Q: The target is an MmcQ/YjbR family DNA-binding protein from Campylobacterota, with this sequence: MNLEQLENILNSKKGSTKEYPFGDDVAVFKVINKMFALVLWRELPLKINLKCLPTDAKIYREIYKCVKPGYHMNKKHWNTITIDDTIKDEIVIDMINESYHLVVCKLTKKEKNDLQHHI
The starting baseline is a 90-residue minibinder: SEEIEKIRRILRRFRETHEEDPNSFDEDAWEVLANVLKRRVRRMKSEGMSSEERRELIELFMEFLRELRRRYPDFGGFGLFDEIFELLRQ

Predicted complex (target, then binder):
């Protein structure tokens, strides 16, 4: 999976916006202004930080060699995935969807309503 | 200094984001900011930080924290910057 393909997936999430709040080296994807993905786009291979349930995060780190505790993030709730040939694109997409869902799940009722009315 | 101006821009972007949408201030965003700044300070120290640069950074971070403590007095995560100030005191 290359950067263009990764960004297309991330941008396809409803209400997703791309920003650079911490400098140009990290692309931050947000939903209702909450981060759900951070892309280290200058890295080769690409790296992405994704939110994860703590128990799932431990399991992923054991199963996938390319999954490590979140770089610059709360390591309990975030993983860093190196998008290399050891992980299928399908698995990365599932982790993206999980991260997005976890962030949306914690939005207030008003924020969830605002998201539903986004084009 | 060029590095201090980069740090100043990062702090400005962070402050402006939270002025426009108070709900965007969260522990995850704060933790990323603290870690990014800590890494930049470590790099500046390894490359030879002058006494003037050190004082300027201390003043910059203190003013930034004062503004955010005033705006978010109940936020409990401001202590993440203690490590940055420790690095600057060395």
């Amino acid at each position: 999976m290359n950067l263009e393909q990764l960004e297309n997936i991330l941008n396809s999430k409803k209400g997703s916006t791309k920003e650079y709040p911490f400098g140009d080296d990290v692309a931050v994807f947000k939903v209702i202004n909450k981060m759900f993905a951070l892309v280290l786009w200058r890295e080769l291979p690409l790296k992405i930080n994704l939110k994860c349930l703590p128990t799932d995060a431990k399991i992923y780190r054991e199963i996938y060699k390319c999954v490590k505790p979140g770089y610059h993030m709360n390591k309990k709730h975030w993983n860093t995935i190196t998008i290399d040939d050891t992980i299928k694109d399908e698995i990365v997409i599932d982790m993206i969807n999980e991260s997005y869902h976890l962030v949306v799940c914690k939005l207030t009722k008003k924020e969830k309503n605002d998201l539903q009315h986004h084009i | 200094s060029e590095e201090i101006e980069k740090i100043r821009r990062i702090l400005r972007r962070f402050r402006e984001t939270h002025e426009e949408d108070p709900n965007s201030f969260d522990e995850d965003a704060w933790e990323v900011l603290a870690n990014v700044l800590k890494r930049r300070v470590r790099r500046m120290k390894s490359e030879g930080m002058s006494s003037e640069e050190r004082r300027e950074l201390i003043e910059l971070f203190m003013e930034f924290l004062r503004e955010l403590r005033r705006r978010y007095p109940d936020f409990g995560g401001f202590g993440l910057f203690d490590e940055i100030f420790e690095l600057l005191r060395q």
Every structure and binding effect discussed here is a computational prediction; none was measured in a laboratory. The first candidate carries the edit isoleucine 10 to histidine, in the binder's helix 1. How does it fare?

A: It is computed to be unfavorable, so the baseline stays as it was. Ile10 packs against the target's Phe22, while the model gives no dependable placement for His10. A likely reason is that histidine is more polar, and so a poorer partner for an aromatic ring.

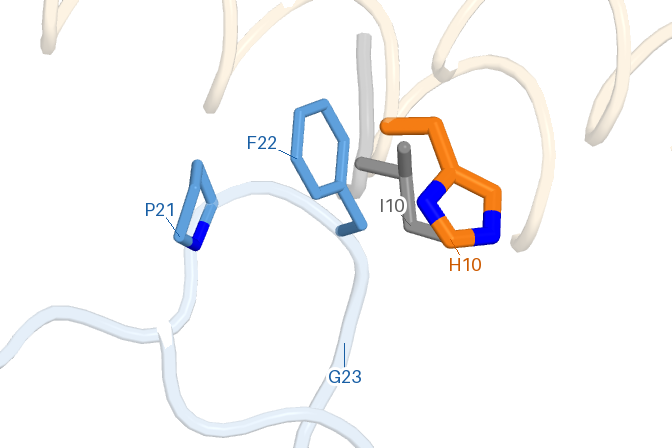
Isoleucine 10 to histidine, with the old side chain in gray, the new one in orange and target residues Pro21, Phe22 and Gly23 in blue. Only one of the repeated predictions is pictured each time, with dashes for its possible hydrogen bonds; the text counts only contacts that most of the models share.

Q: Next is valine 36 to serine, in helix 2. What does trading a hydrophobic side chain for a small polar one do?

A: Computed binding is essentially unchanged, and the edit is not kept. Val36 only grazes target Phe22, and so does Ser36. The binder's Arg40 side chain gains a hydrogen bond to the backbone of Phe22, without visible benefit overall. Position 36 probably contributes too little here for the lost hydrophobic surface to matter.

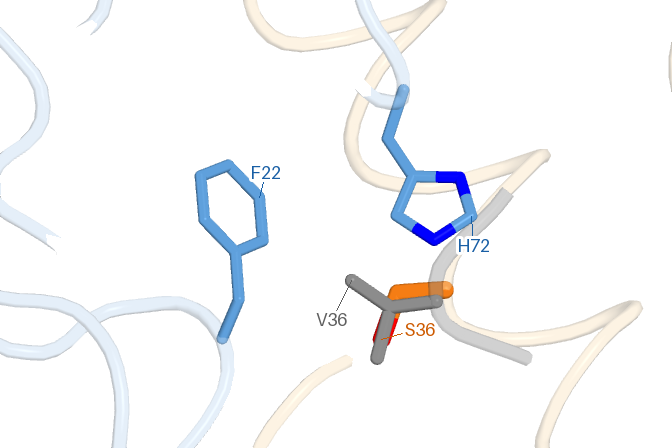
Valine 36 to serine, shown with target residues Phe22 and His72.

Q: What about serine 24 to alanine, in the loop between helices 1 and 2?

A: No real change is predicted, and the baseline keeps serine. Ser24 lightly touches the target's Asn33 and Lys34; Ala24 touches only Asn33. With contacts this slight, losing a hydroxyl group plausibly costs little.

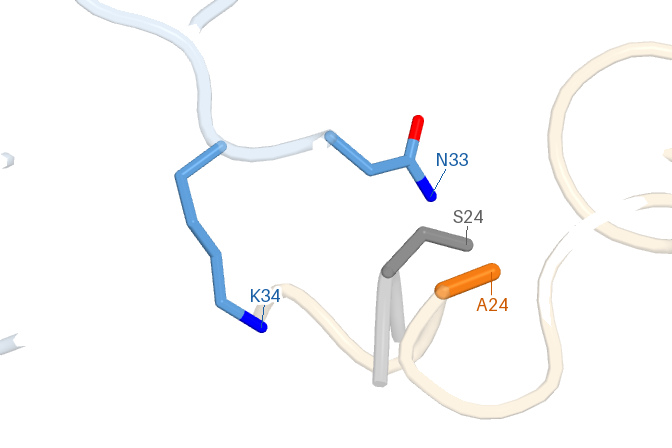
Serine 24 to alanine, shown with target residues Asn33 and Lys34.

Q: The next candidate has two edits in helix 2: alanine 29 to phenylalanine and valine 36 to lysine. Does the pair help?

A: Computed binding goes down, and neither edit is carried forward. Ala29 packs on target Met35 and Val36 skims Phe22, but neither new side chain is placed reliably. Phenylalanine is much bulkier than alanine, and lysine brings a charge; either could be the problem, and the pair does not show which.

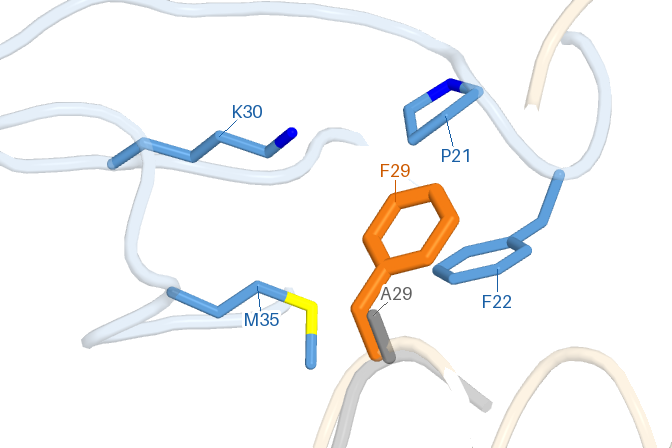
Alanine 29 to phenylalanine, shown with target residues Pro21, Phe22, Lys30 and Met35.

Q: Now valine 32 to isoleucine, also in helix 2. Valine 32 packs on the target's Phe22, Leu38 and Met73. Does one extra carbon matter?

A: It is computed to be strongly unfavorable, so valine stays. The position of Ile32 is too uncertain to compare its contacts with the old ones. Both side chains are hydrophobic and close in size, so simple chemistry does not account for so large a drop.

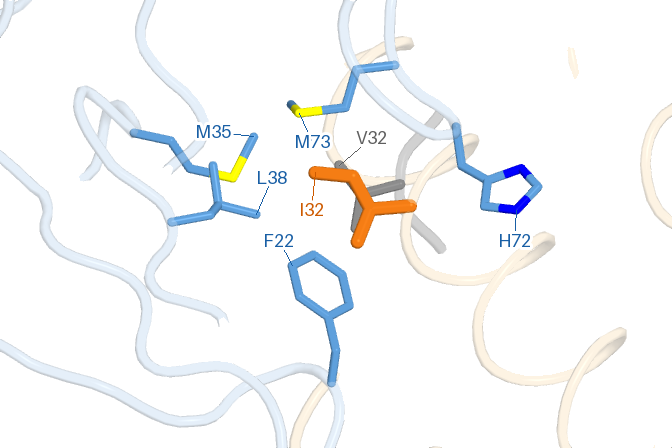
Valine 32 to isoleucine, shown with target residues Phe22, Met35, Leu38, His72 and Met73.

Q: Another pair: arginine 13 to histidine in helix 1, and aspartate 26 to asparagine in the loop after it. What happens?

A: Computed binding falls sharply, and both edits are dropped. The Arg13 side chain hydrogen-bonds to the backbone of target Tyr20, and Asp26 lies near target Lys34. Neither replacement has a trustworthy position. Asparagine lacks the negative charge that suits a lysine neighbor, and histidine is shorter than arginine and less reliably charged. Both losses may count, but their shares are unknown.

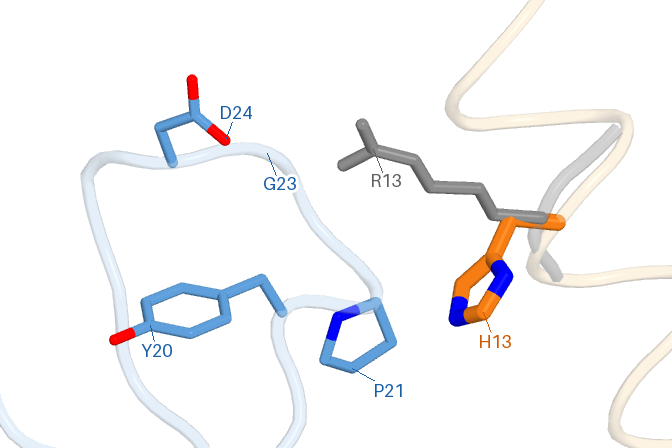
Arginine 13 to histidine, shown with target residues Tyr20, Pro21, Gly23 and Asp24.

Q: Consider phenylalanine 25 to tryptophan, in the same loop. Is a larger aromatic ring useful there?

A: The prediction barely moves, and phenylalanine remains in the baseline. Either ring makes only marginal contact with target Lys34, which suggests that the extra size finds nothing new to hold.

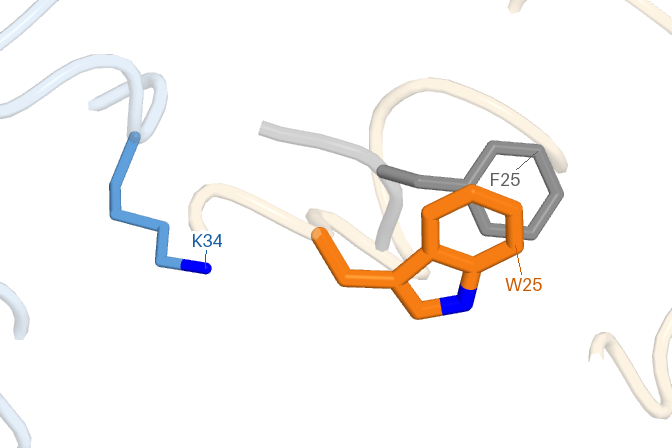
Phenylalanine 25 to tryptophan, shown with target residue Lys34.

Q: Back to position 32, this time valine 32 to phenylalanine. How does the aromatic side chain do?

A: This edit is computed to be favorable, and Phe32 joins the baseline. It keeps valine's contacts with target Phe22, Leu38 and Met73 and adds Val26 and His72. Elsewhere, the backbone of binder Thr17 gains a hydrogen bond to Asn33. The larger hydrophobic side chain probably helps by covering more of the target, though that does not explain isoleucine's poor showing.

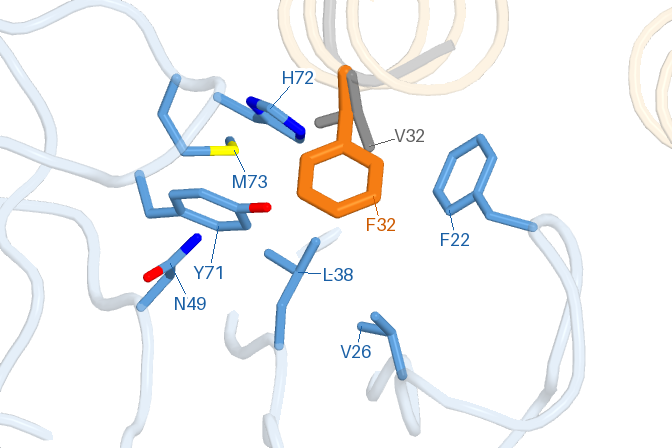
Valine 32 to phenylalanine, shown with target residues Phe22, Val26, Leu38, Asn49, Tyr71, His72 and Met73.

Q: With Phe32 in place, the next candidate pairs glutamate 31 to arginine with asparagine 35 to glycine, both in helix 2. What is the result?

A: Computed binding goes up, and both edits are carried forward. Glu31 packs on target Asn74, whereas Arg31 packs on His72 and Met73. Asn35 packs on His72 and bonds to its backbone through its side chain; Gly35 has no such side chain, but its own backbone hydrogen-bonds to His72. In the loop, packing on Pro21 and Asn33 replaces some backbone hydrogen bonds to Asn33 and Lys34. Arginine's longer side chain may be part of the gain, but the edits' effects are not separated.

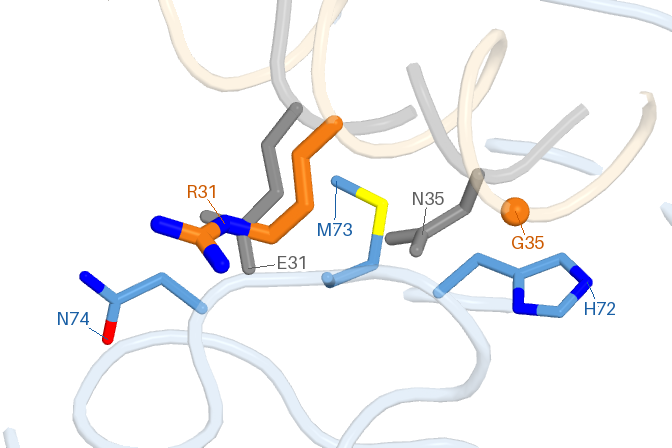
Glutamate 31 to arginine and asparagine 35 to glycine, shown with target residues His72, Met73 and Asn74.

Q: What follows from phenylalanine 14 to glutamate in helix 1 together with leucine 33 to serine in helix 2?

A: A steep drop in computed binding, leaving the baseline untouched. Phe14 and Leu33 both pack on target Phe22, and Phe14 also shares a backbone hydrogen bond with Pro21. The model cannot settle either new side chain. Replacing two hydrophobic groups with polar ones beside an aromatic residue is a plausible cause, with the blame undivided.

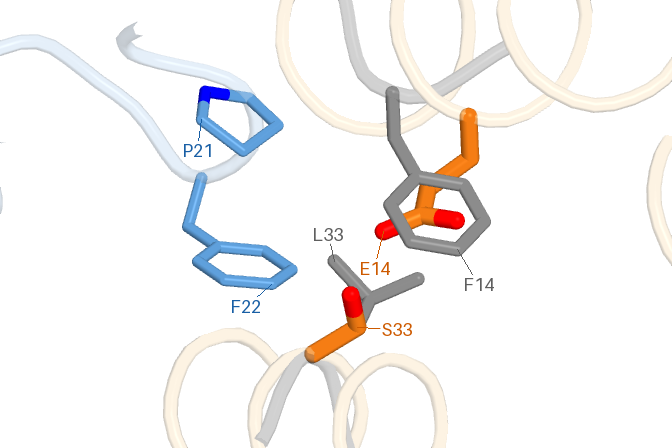
Phenylalanine 14 to glutamate and leucine 33 to serine, shown with target residues Pro21 and Phe22.

Q: Now isoleucine 10 to valine is combined with phenylalanine 32 to tryptophan. Does this hydrophobic-for-hydrophobic pair hold up?

A: It is computed to be strongly unfavorable, and neither edit is retained. Ile10 packs on target Phe22; Phe32 covers Phe22, Val26, Leu38, His72 and Met73 and shares a backbone hydrogen bond with His72. Neither replacement is positioned with confidence, so the contacts cannot say which edit does the harm.

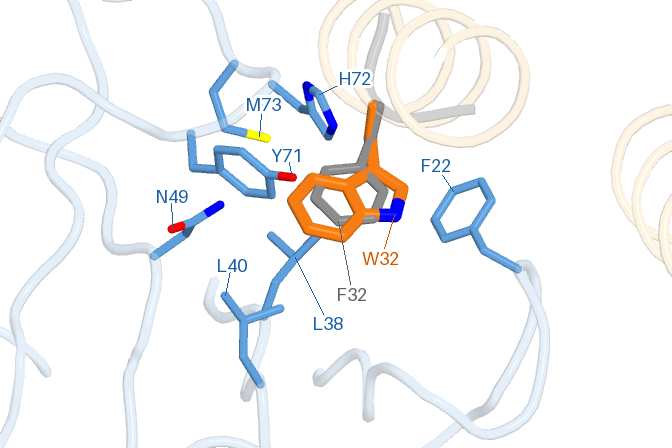
Phenylalanine 32 to tryptophan, shown with target residues Phe22, Leu38, Leu40, Asn49, Tyr71, His72 and Met73.

Q: The next pair is glutamate 20 to alanine, near the end of helix 1, and arginine 39 to aspartate, in helix 2. What changes?

A: Computed binding improves, and the baseline takes on both edits. Position 20 has no lasting target contact before or after. Arg39 just brushes target Tyr71, while Asp39 hydrogen-bonds to Tyr71 and His72. Those new polar contacts offer a reasonable explanation, but a contribution from Ala20 cannot be excluded.

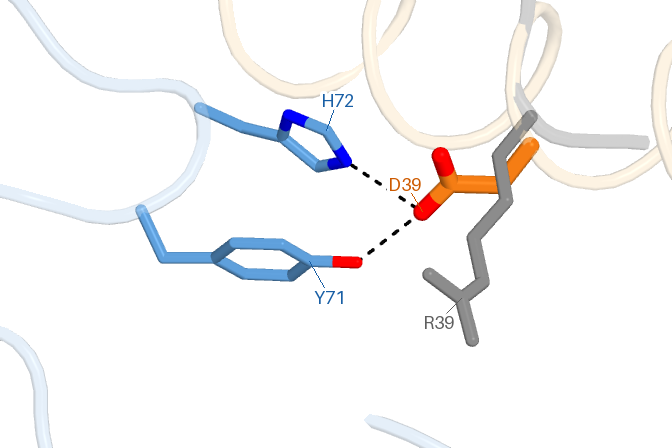
Arginine 39 to aspartate, shown with target residues Tyr71 and His72.

Q: What if arginine 31 becomes serine?

A: Computed binding goes down, and Arg31 stays. It packs on target His72 and Met73; the Ser31 side chain instead hydrogen-bonds to the backbone of His72. Binder Asp21 also no longer sits near the like-charged target Glu19, yet this does not rescue the candidate. The much smaller serine probably gives up too much packing.

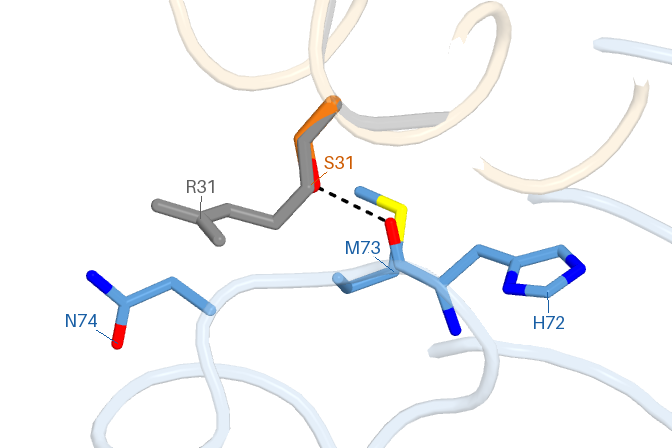
Arginine 31 to serine, shown with target residues His72, Met73 and Asn74.

Q: And leucine 33 to lysine, facing the target's Phe22?

A: The predicted loss is large, so leucine is kept. Lys33 still packs on Phe22 and its side chain gains a hydrogen bond to the backbone of Pro21, but binder Phe14 loses its own backbone hydrogen bond with Pro21. A charged group is probably a poor substitute for leucine beside an aromatic ring.

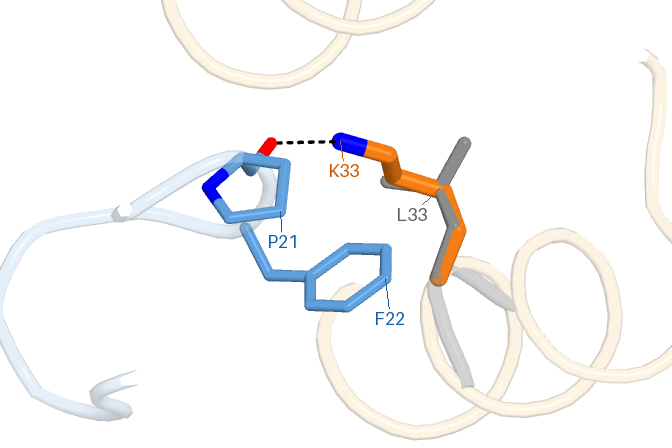
Leucine 33 to lysine, shown with target residues Pro21 and Phe22.

Q: Phenylalanine 32 to tryptophan now comes alone. How does it do without the edit at position 10?

A: Computed binding again falls steeply, and Phe32 remains. Trp32 is placed this time: it keeps all of phenylalanine's target contacts, including the backbone hydrogen bond with His72, and adds Leu40 and Tyr71. The contacts therefore do not explain the loss. They do show that a longer contact list is no guarantee of stronger predicted binding.

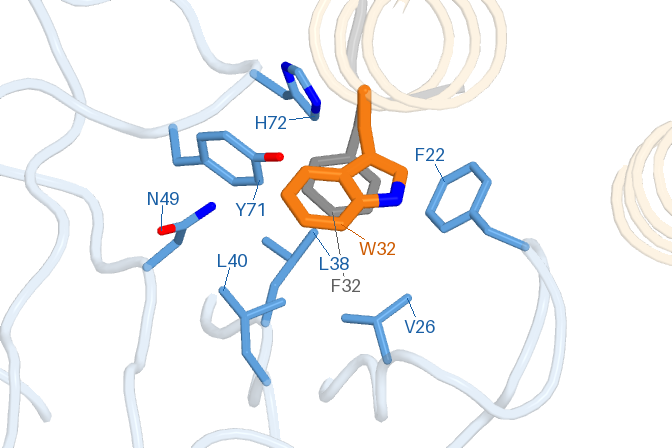
Phenylalanine 32 to tryptophan, shown with target residues Phe22, Val26, Leu38, Leu40, Asn49, Tyr71 and His72.

Q: Next, arginine 31 to glutamine is joined by aspartate 39 to tyrosine. What is the outcome?

A: The pair is computed to be unfavorable and is not adopted. Gln31 packs on target Met73 but no longer on His72, and Tyr39 merely grazes His72 where Asp39 hydrogen-bonds to it and Tyr71. Helix 1 also loses Arg13's salt bridge with Asp24 and Phe14's contacts with Pro21 and Phe22. New polar contacts from binder Asp26 and Asp28 do not make up the difference. Weaker contacts at both edited positions fit the result, without dividing it between them.

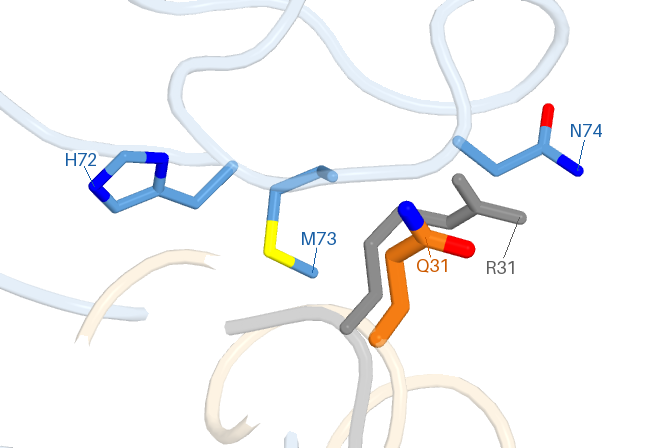
Arginine 31 to glutamine, shown with target residues His72, Met73 and Asn74.

Q: Methionine 62 to glutamate lies in helix 3. Can an edit there matter?

A: Yes, computed binding goes up, and Glu62 enters the baseline. Neither side chain has a steady contact with the target, so the interface offers no explanation for the gain.

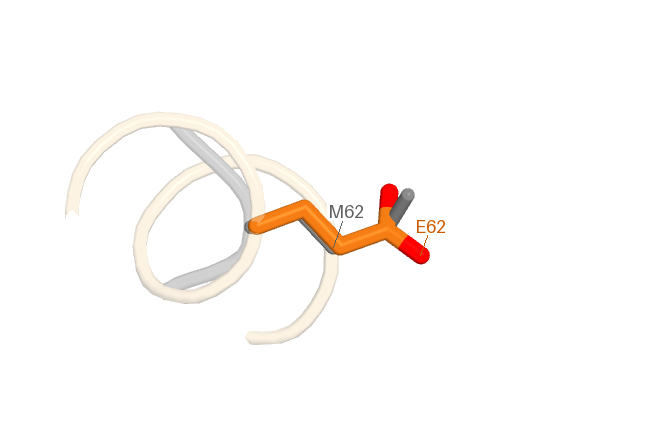
Methionine 62 to glutamate, with no target residue close enough to be drawn.

Q: Finally for helix 2, alanine 29 to glutamate comes with valine 36 to serine. Where does that leave binding?

A: About level with the baseline, which stays unchanged. Ala29 lightly touches target Phe22 and Met35; Glu29 packs on both and forms a salt bridge with Lys30. Ser36 touches Phe22 and His72 as lightly as valine does. Meanwhile, Arg13 loses its salt bridge with Asp24, and Phe14 its contacts with Pro21 and Phe22. Gains and losses may roughly cancel.

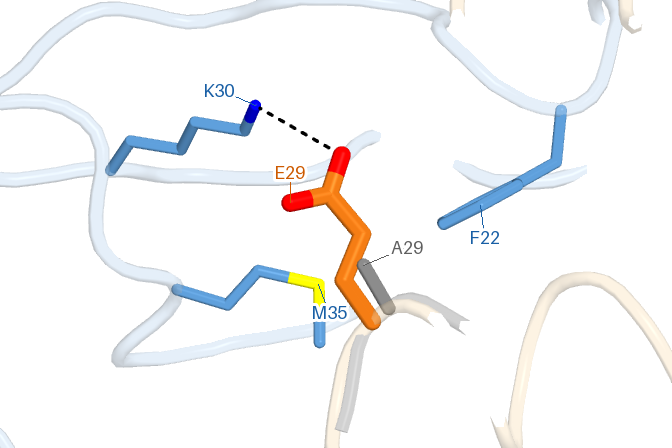
Alanine 29 to glutamate, shown with target residues Phe22, Lys30 and Met35.

Q: Which design is best overall, and what does it carry?

A: The best is the baseline with glutamate 62, predicted to bind far better than the start. Its edits are Ala20, Arg31, Phe32, Gly35, Asp39 and Glu62, in this sequence: SEEIEKIRRILRRFRETHEADPNSFDEDAWRFLAGVLKDRVRRMKSEGMSSEERRELIELFEEFLRELRRRYPDFGGFGLFDEIFELLRQ

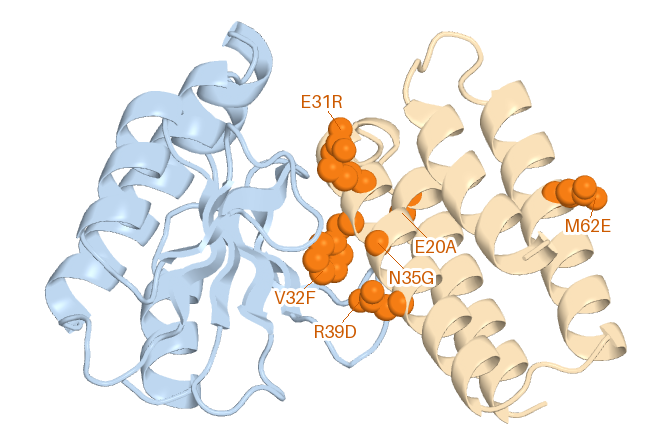
The whole final complex, with the target in pale blue, the binder in pale orange and the side chains that differ from the start as orange spheres.

Q: What, then, does this target want from a binder?

A: The predictions favor a hydrophobic core around target Phe22, built from binder Ile10, Phe14, Phe32 and Leu33. Position 32 is the most exacting: phenylalanine beats valine, while isoleucine and tryptophan both do far worse. Histidine at 10 and lysine at 33 are best avoided; polar residues at 14 and 33 also fail together.

Around that core, charge and polarity should match the target. Arg13 and Arg40 pair with target Asp24 and Asp25, Asp26 pairs with Lys34, and Asp28 hydrogen-bonds to Trp78. Near His72, the predictions favor arginine at 31 over serine, and aspartate at 39, although that edit arrived with Ala20. Glycine at 35 works through its backbone, but its own benefit was never isolated.

Positions 24, 25 and 36 tolerate the modest edits tried singly. Position 29 accepts glutamate alongside Ser36, whereas phenylalanine there fails in company with Lys36. Glu62 is worth keeping on the prediction alone, with its reason left open.